Biochemist: The target is bacterial desulfoferrodoxin: MAEAKFFRCTKCGNLVYVAHDGGGPLVCCGEPMEALKAGSTDAATEKHVPVISEAPHGHITVKVGEVEHPMTEEHYIEWVCVVTDGRASFKFFKPGDKPEATFGGVAGASVTAYAYCNLHGLWKAEA

The starting design is a 64-residue minibinder: DDDFQFNIDIDDDDKKKKTAAIVLGPKNQVLLIDPNGKVKLAVTVRTQAELDAALAEVRRLFAQ

Structural biologist: All the structures and binding outcomes we discuss are computed, not measured.

Biochemist: The first variant is K17R, in a binder loop where Lys17 only grazes the target's Gly22. What happens?

Structural biologist: Computed binding goes down, so the starting design remains the current lead. The variant cannot be placed reliably on the target, which leaves the cause unclear.

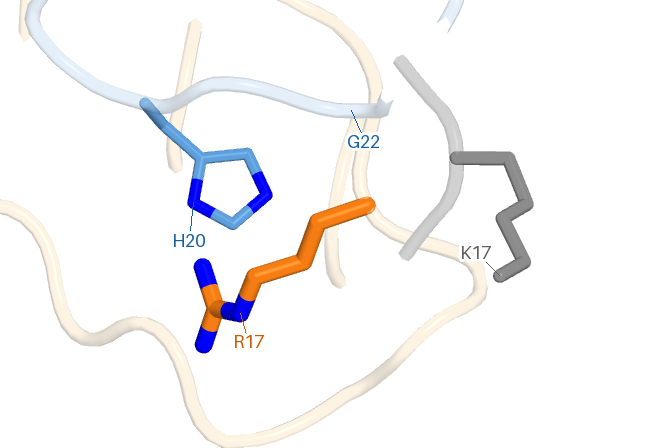
K17R, overlaid on the earlier design's pose, with the old side chain in gray, the new one in orange, and target His20 and Gly22 in blue. Only one of the repeated predictions is pictured each time, with dashes for its possible hydrogen bonds; the text counts only contacts that most of the models share.

Biochemist: What about K17H together with N7M? Binder Asn7, in the first strand, hydrogen-bonds to target Ser89.

Structural biologist: The pair is predicted to be deleterious and is dropped. Again the pose is uncertain. Methionine's side chain cannot replace asparagine's hydrogen bond, but either substitution could be responsible.

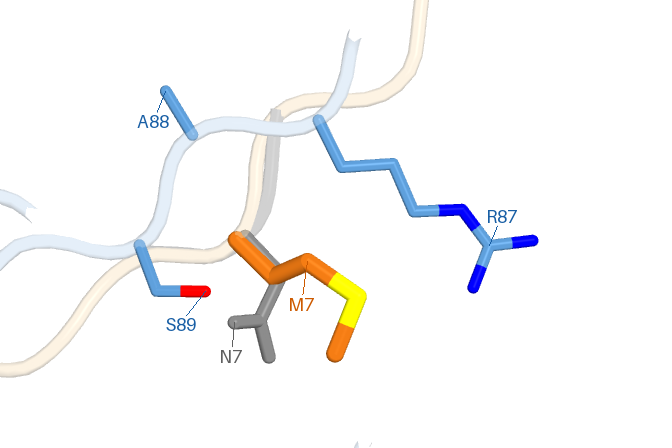
N7M beside target Arg87, Ala88 and Ser89.

Biochemist: Q5D changes a glutamine in that strand which hydrogen-bonds to the backbone of target Thr102 and rests against target Phe103.

Structural biologist: Computed binding holds steady, and the lead keeps Gln5. Asp5 has no lasting contact, the pose shifts, and binder Asp3 loses its salt bridge to target Lys91. New contacts may compensate: binder Gln48 hydrogen-bonds to the backbone of target Phe90, and binder Leu51 meets target Phe90 and Phe92.

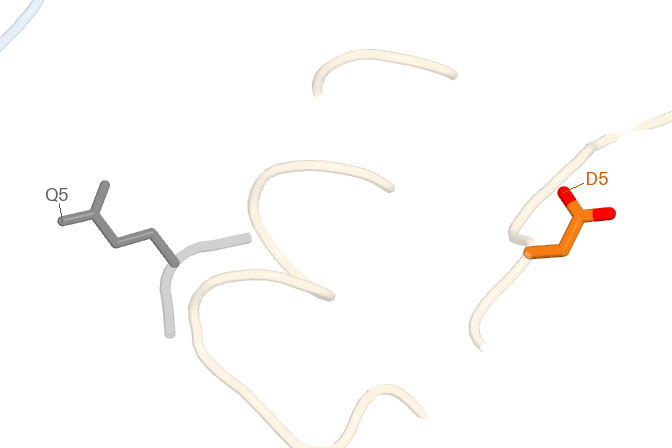
Q5D, with the old binder overlaid on the new pose and no target residue near enough to draw.

Biochemist: And D12F? The binder's loop residue Asp12 lies against target His20 and hydrogen-bonds to it.

Structural biologist: That is predicted to be beneficial, and it becomes the current lead. Phe12 covers target Ala19 and His20, where a methyl group and an imidazole ring probably suit an aromatic partner better than a carboxylate. Nearby, binder Asp9 gains a salt bridge to target Arg87, and binder Ile10 engages target Gly86.

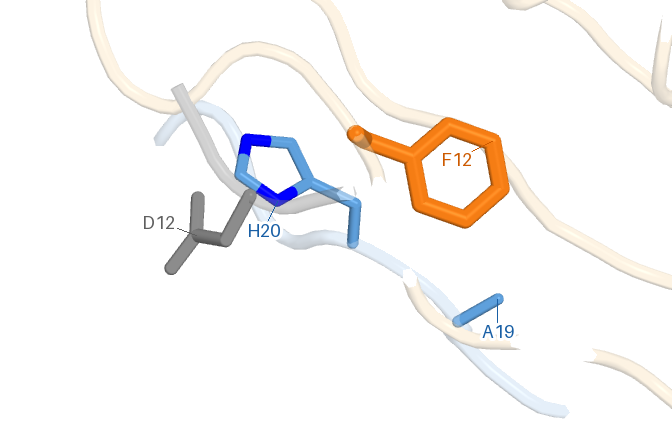
D12F with target Ala19 and His20.

Biochemist: I10R replaces that loop isoleucine, which touches target Gly86 and Arg87 and shares a backbone hydrogen bond with the glycine.

Structural biologist: Computed binding goes up, and Arg10 is carried forward. It preserves those contacts and adds hydrogen bonds to the backbone of target Glu3 and Thr84. The likely advantage is a long side chain that donates to carbonyl oxygens, which isoleucine's cannot do.

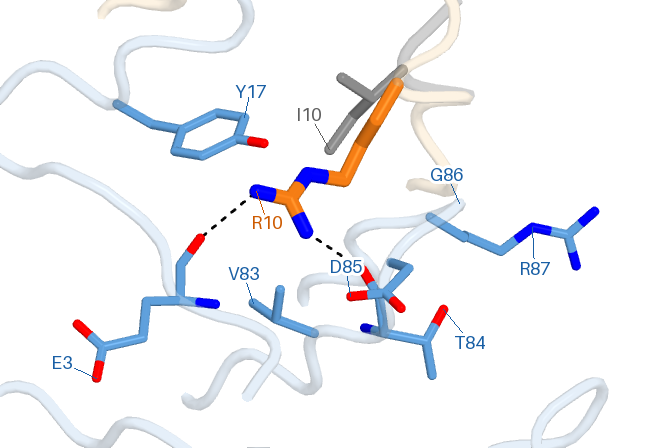
I10R among target residues including Glu3, Thr84, Gly86 and Arg87.

Biochemist: How does A20N fare? Binder Ala20, in the second strand, pairs backbone to backbone with target Ala19 and His20.

Structural biologist: It is predicted to be strongly deleterious, so alanine stays. Asn20 hydrogen-bonds to the backbone of target Gly22, Gly23 and Gly24 and touches target Leu26, but the original pairing disappears. Bonds to a glycine-rich loop seem a poor exchange for it.

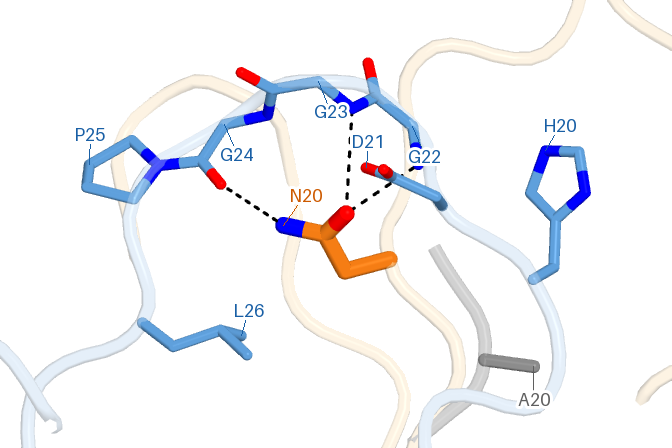
A20N near the target stretch from His20 to Leu26, with the old binder overlaid on the new pose.

Biochemist: K17E reverses the charge of the binder lysine that skims target Gly22. Does it matter?

Structural biologist: The substitution is predicted to be neutral and is not kept. Glu17 makes the same faint contact. Since arginine fares worse despite retaining the positive charge, charge alone does not explain this position.

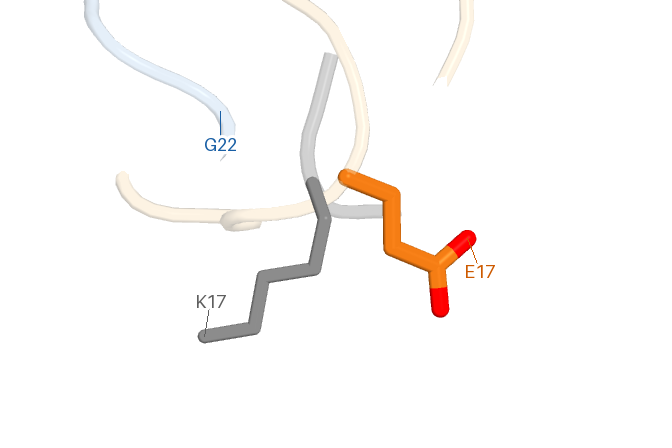
K17E next to target Gly22.

Biochemist: What of D3Q, at a binder loop position that hardly reaches target Lys91 in the current lead?

Structural biologist: Computed binding is essentially unchanged, so Asp3 remains. Gln3 lies against target Lys91 and Phe93, and its backbone hydrogen-bonds to the lysine. Perhaps contacts so near the end of the chain only just repay the cost of ordering it.

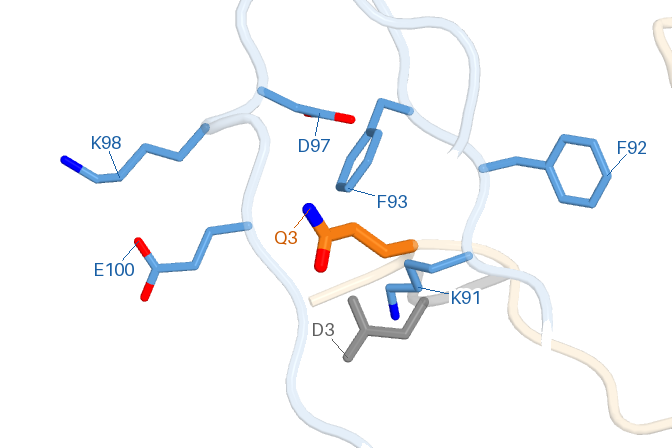
D3Q with nearby target residues, including Lys91, Phe92 and Phe93.

Biochemist: T19R is in the binder's second strand, where threonine hydrogen-bonds to the backbone of target Gly22.

Structural biologist: Computed binding goes down sharply, and the lead keeps Thr19. Arg19 forms a salt bridge with target Asp21, touches target Val18 and Leu26, and hydrogen-bonds to the target backbone from Gly23 to Pro25. However, the bond to target Gly22 is gone. A short side chain that favors strands may fit here better than a long, flexible one, whatever contacts the latter collects.

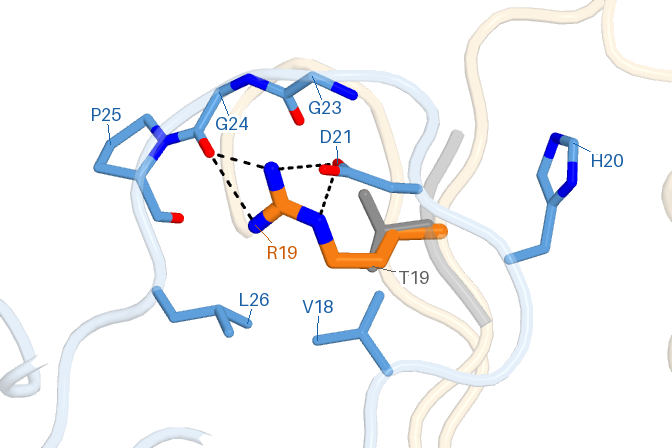
T19R with target residues including Val18, Asp21 and Gly23 through Leu26.

Biochemist: Suppose N7D is combined with A21I. Binder Asn7 now touches target Arg87 as well as bonding to Ser89, while binder Ala21, in the second strand, brushes target Val16 through Ala19.

Structural biologist: Together they are predicted to be deleterious, and neither is retained. Asp7 keeps the asparagine's contacts, and Ile21 settles against target Val16 and Val18, but binder Asp9 loses its salt bridge to target Arg87. Competition between the aspartates or crowding by isoleucine is plausible; this variant cannot separate them.

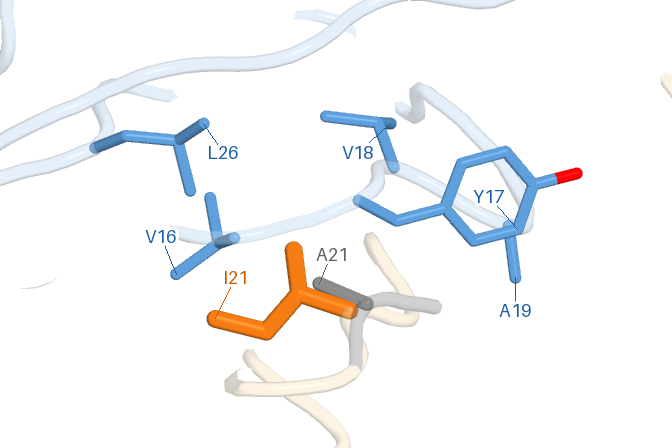
A21I beside target Val16 through Ala19 and Leu26.

Biochemist: N36D adds a negative charge to a binder loop, where asparagine makes glancing contact with target Pro25.

Structural biologist: It comes out neutral in the prediction, leaving the lead as it is. Asp36 is just as marginal, probably too peripheral for its charge to matter.

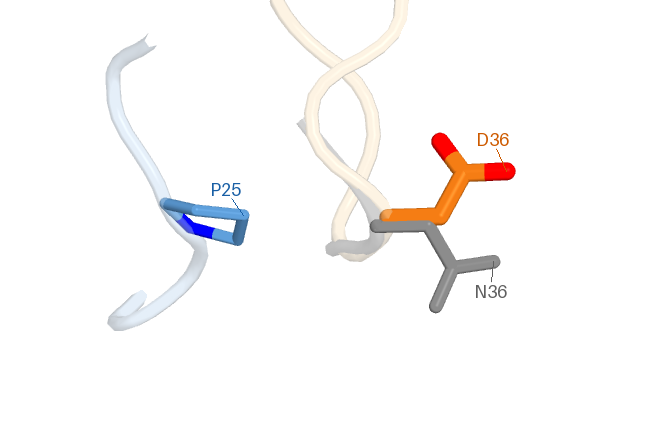
N36D near target Pro25.

Biochemist: How about K16S with K18Y? In this binder loop, Lys16 has no stable target contact, and Lys18 shares a backbone hydrogen bond with target Gly22.

Structural biologist: Computed binding goes up markedly, and both enter the current lead. The backbones of binder Ser16 and Asp13 now hydrogen-bond to target His20, and binder Arg10 and Val23 gain contact with target Val83 and Val16, respectively. Tyr18 loses the lysine's backbone bond and only skirts target His20 through Gly22. The loop may settle better around the histidine, but neither substitution can be credited alone.

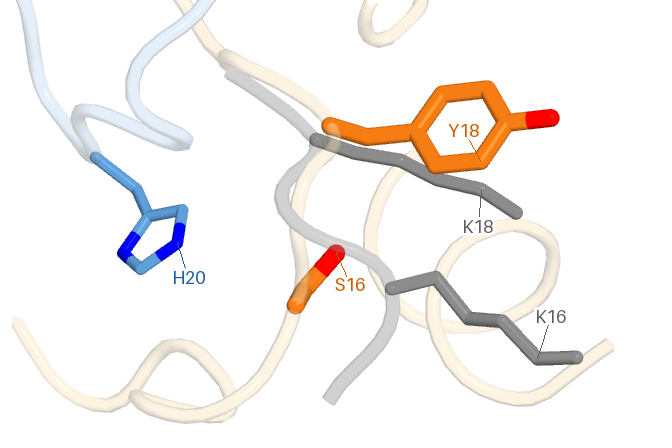
K16S and K18Y with target His20.

Biochemist: Y18I replaces that lightly touching tyrosine, and it comes with A21R, where the binder's alanine grazes target Tyr17, Val18 and Ala19.

Structural biologist: This combination is predicted to be strongly deleterious and is discarded. Ile18 has little contact, while Arg21 leans on target Val16 and hydrogen-bonds to the backbone of target Val27. Both variants that enlarge binder Ala21 fare worse, suggesting limited room, although each carries another substitution.

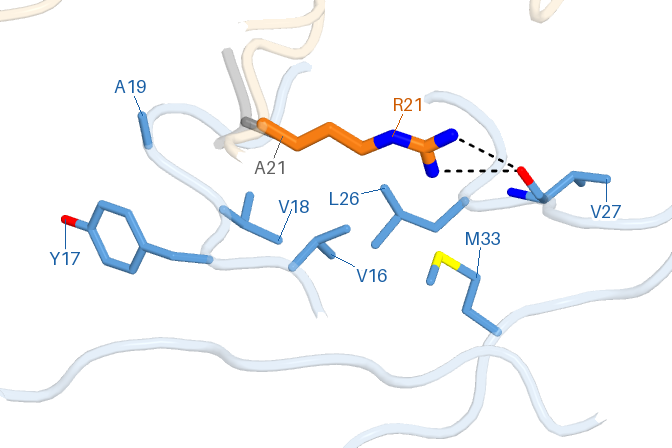
A21R among target residues including Val16, Val18, Leu26 and Val27.

Biochemist: What does A20M do at the binder alanine whose backbone pairs with target Ala19 and His20?

Structural biologist: Computed binding goes down steeply, so alanine stays again. Met20 keeps the pairing and adds contact with target Ala19, while farther off, binder Phe4 leaves target Lys94 and binder Gln5 loses its bond to target Thr102. The local contacts do not explain the drop. Taken with asparagine, it suggests that extra bulk here, polar or not, disturbs the fit.

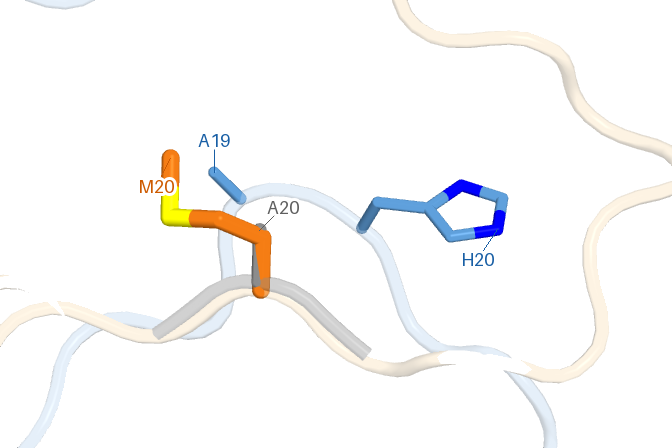
A20M with target Ala19 and His20.

Biochemist: And N7E by itself, replacing the binder asparagine that rests on target Arg87 and bonds to target Ser89?

Structural biologist: The predicted effect is deleterious, and Asn7 is retained. Glu7 still touches target Arg87 and forms a salt bridge with it, but gives up the serine bond. An exposed ion pair may be worth less than that short, neutral link.

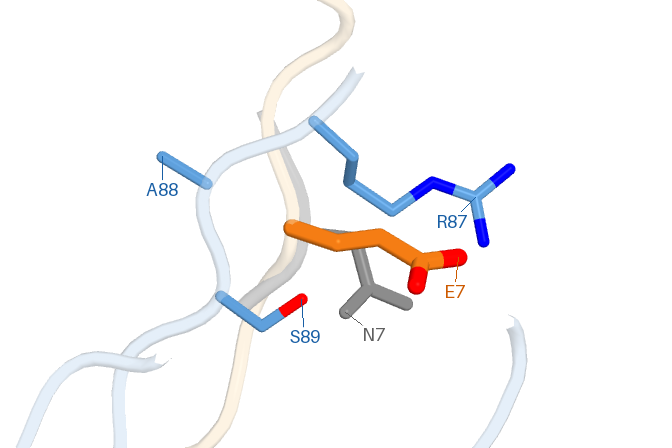
N7E alongside target Arg87, Ala88 and Ser89.

Biochemist: Take R10I with T19Q. Binder Arg10 hydrogen-bonds to the backbone of target Glu3, Thr84 and Gly86 and lies against target Val83, Gly86 and Arg87. Binder Thr19 bonds to target Gly22.

Structural biologist: Computed binding goes down a long way, and the lead is unchanged. Ile10 holds on to only target Gly86 and Arg87. Gln19 touches target Asp21 and trades the threonine's bond for bonds to the backbone of target Gly24 and Pro25, much as arginine does there. Either loss could contribute.

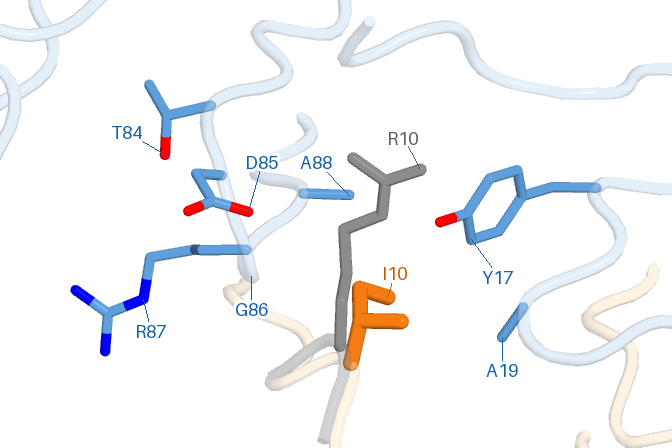
R10I with target Tyr17, Ala19 and Thr84 through Ala88.

Biochemist: What if R10I comes alone, replacing the same arginine between target Glu3 and the loop around target Gly86?

Structural biologist: It is predicted to be strongly deleterious on its own, so Arg10 stays. Here Ile10 has no persistent target contact, and binder Phe12 loses its contact with target Ala19. That supports the idea that arginine anchors this binder loop.

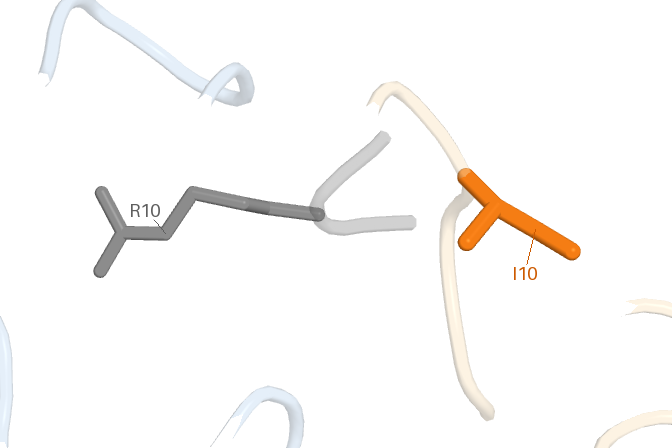
R10I, with the old binder superimposed on the new pose and no target residue within drawing range.

Biochemist: Which design is best overall?

Structural biologist: The one carrying I10R, D12F, K16S and K18Y, which has a confidently predicted interface and computed binding far above the start: DDDFQFNIDRDFDDKSKYTAAIVLGPKNQVLLIDPNGKVKLAVTVRTQAELDAALAEVRRLFAQ

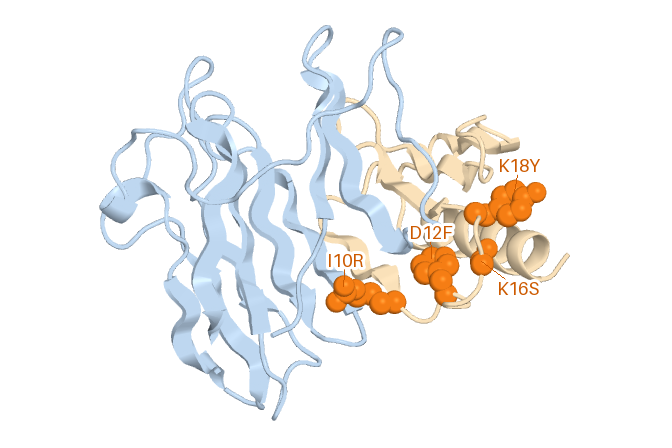
The final complex, with the target in pale blue, the binder in pale orange, and side chains that differ from the start as orange spheres.

Biochemist: So what does this target want from a binder?

Structural biologist: The predictions favor backbone pairing along its strands: binder Phe4, Phe6 and Ile8 with target Phe92, Phe90 and Ala88, and binder Ala20, Ile22 and Leu24 with the target stretch from Leu15 to His20. Binder Leu24 also fills a largely aromatic pocket of target Phe6, Leu15, Tyr17, Trp79, Phe90 and Phe92, bordered by binder Phe6 and Ile8. Hydrophobic side chains look appropriate there, though no variant tests them.

On the binder, they also favor arginine at 10 to reach target backbone carbonyls, phenylalanine at 12 against target Ala19 and His20, and Ser16 with Tyr18 as a pair. Compact residues do best at several strand positions: asparagine at 7, threonine at 19, alanine at 20 and probably alanine at 21. The substitutions seen at binder positions 3, 5, 17 and 36 offer no predicted gain. Above all, the predictions argue against giving up Arg10 or lengthening the side chains at 19 and 20, even when a longer one makes more contacts.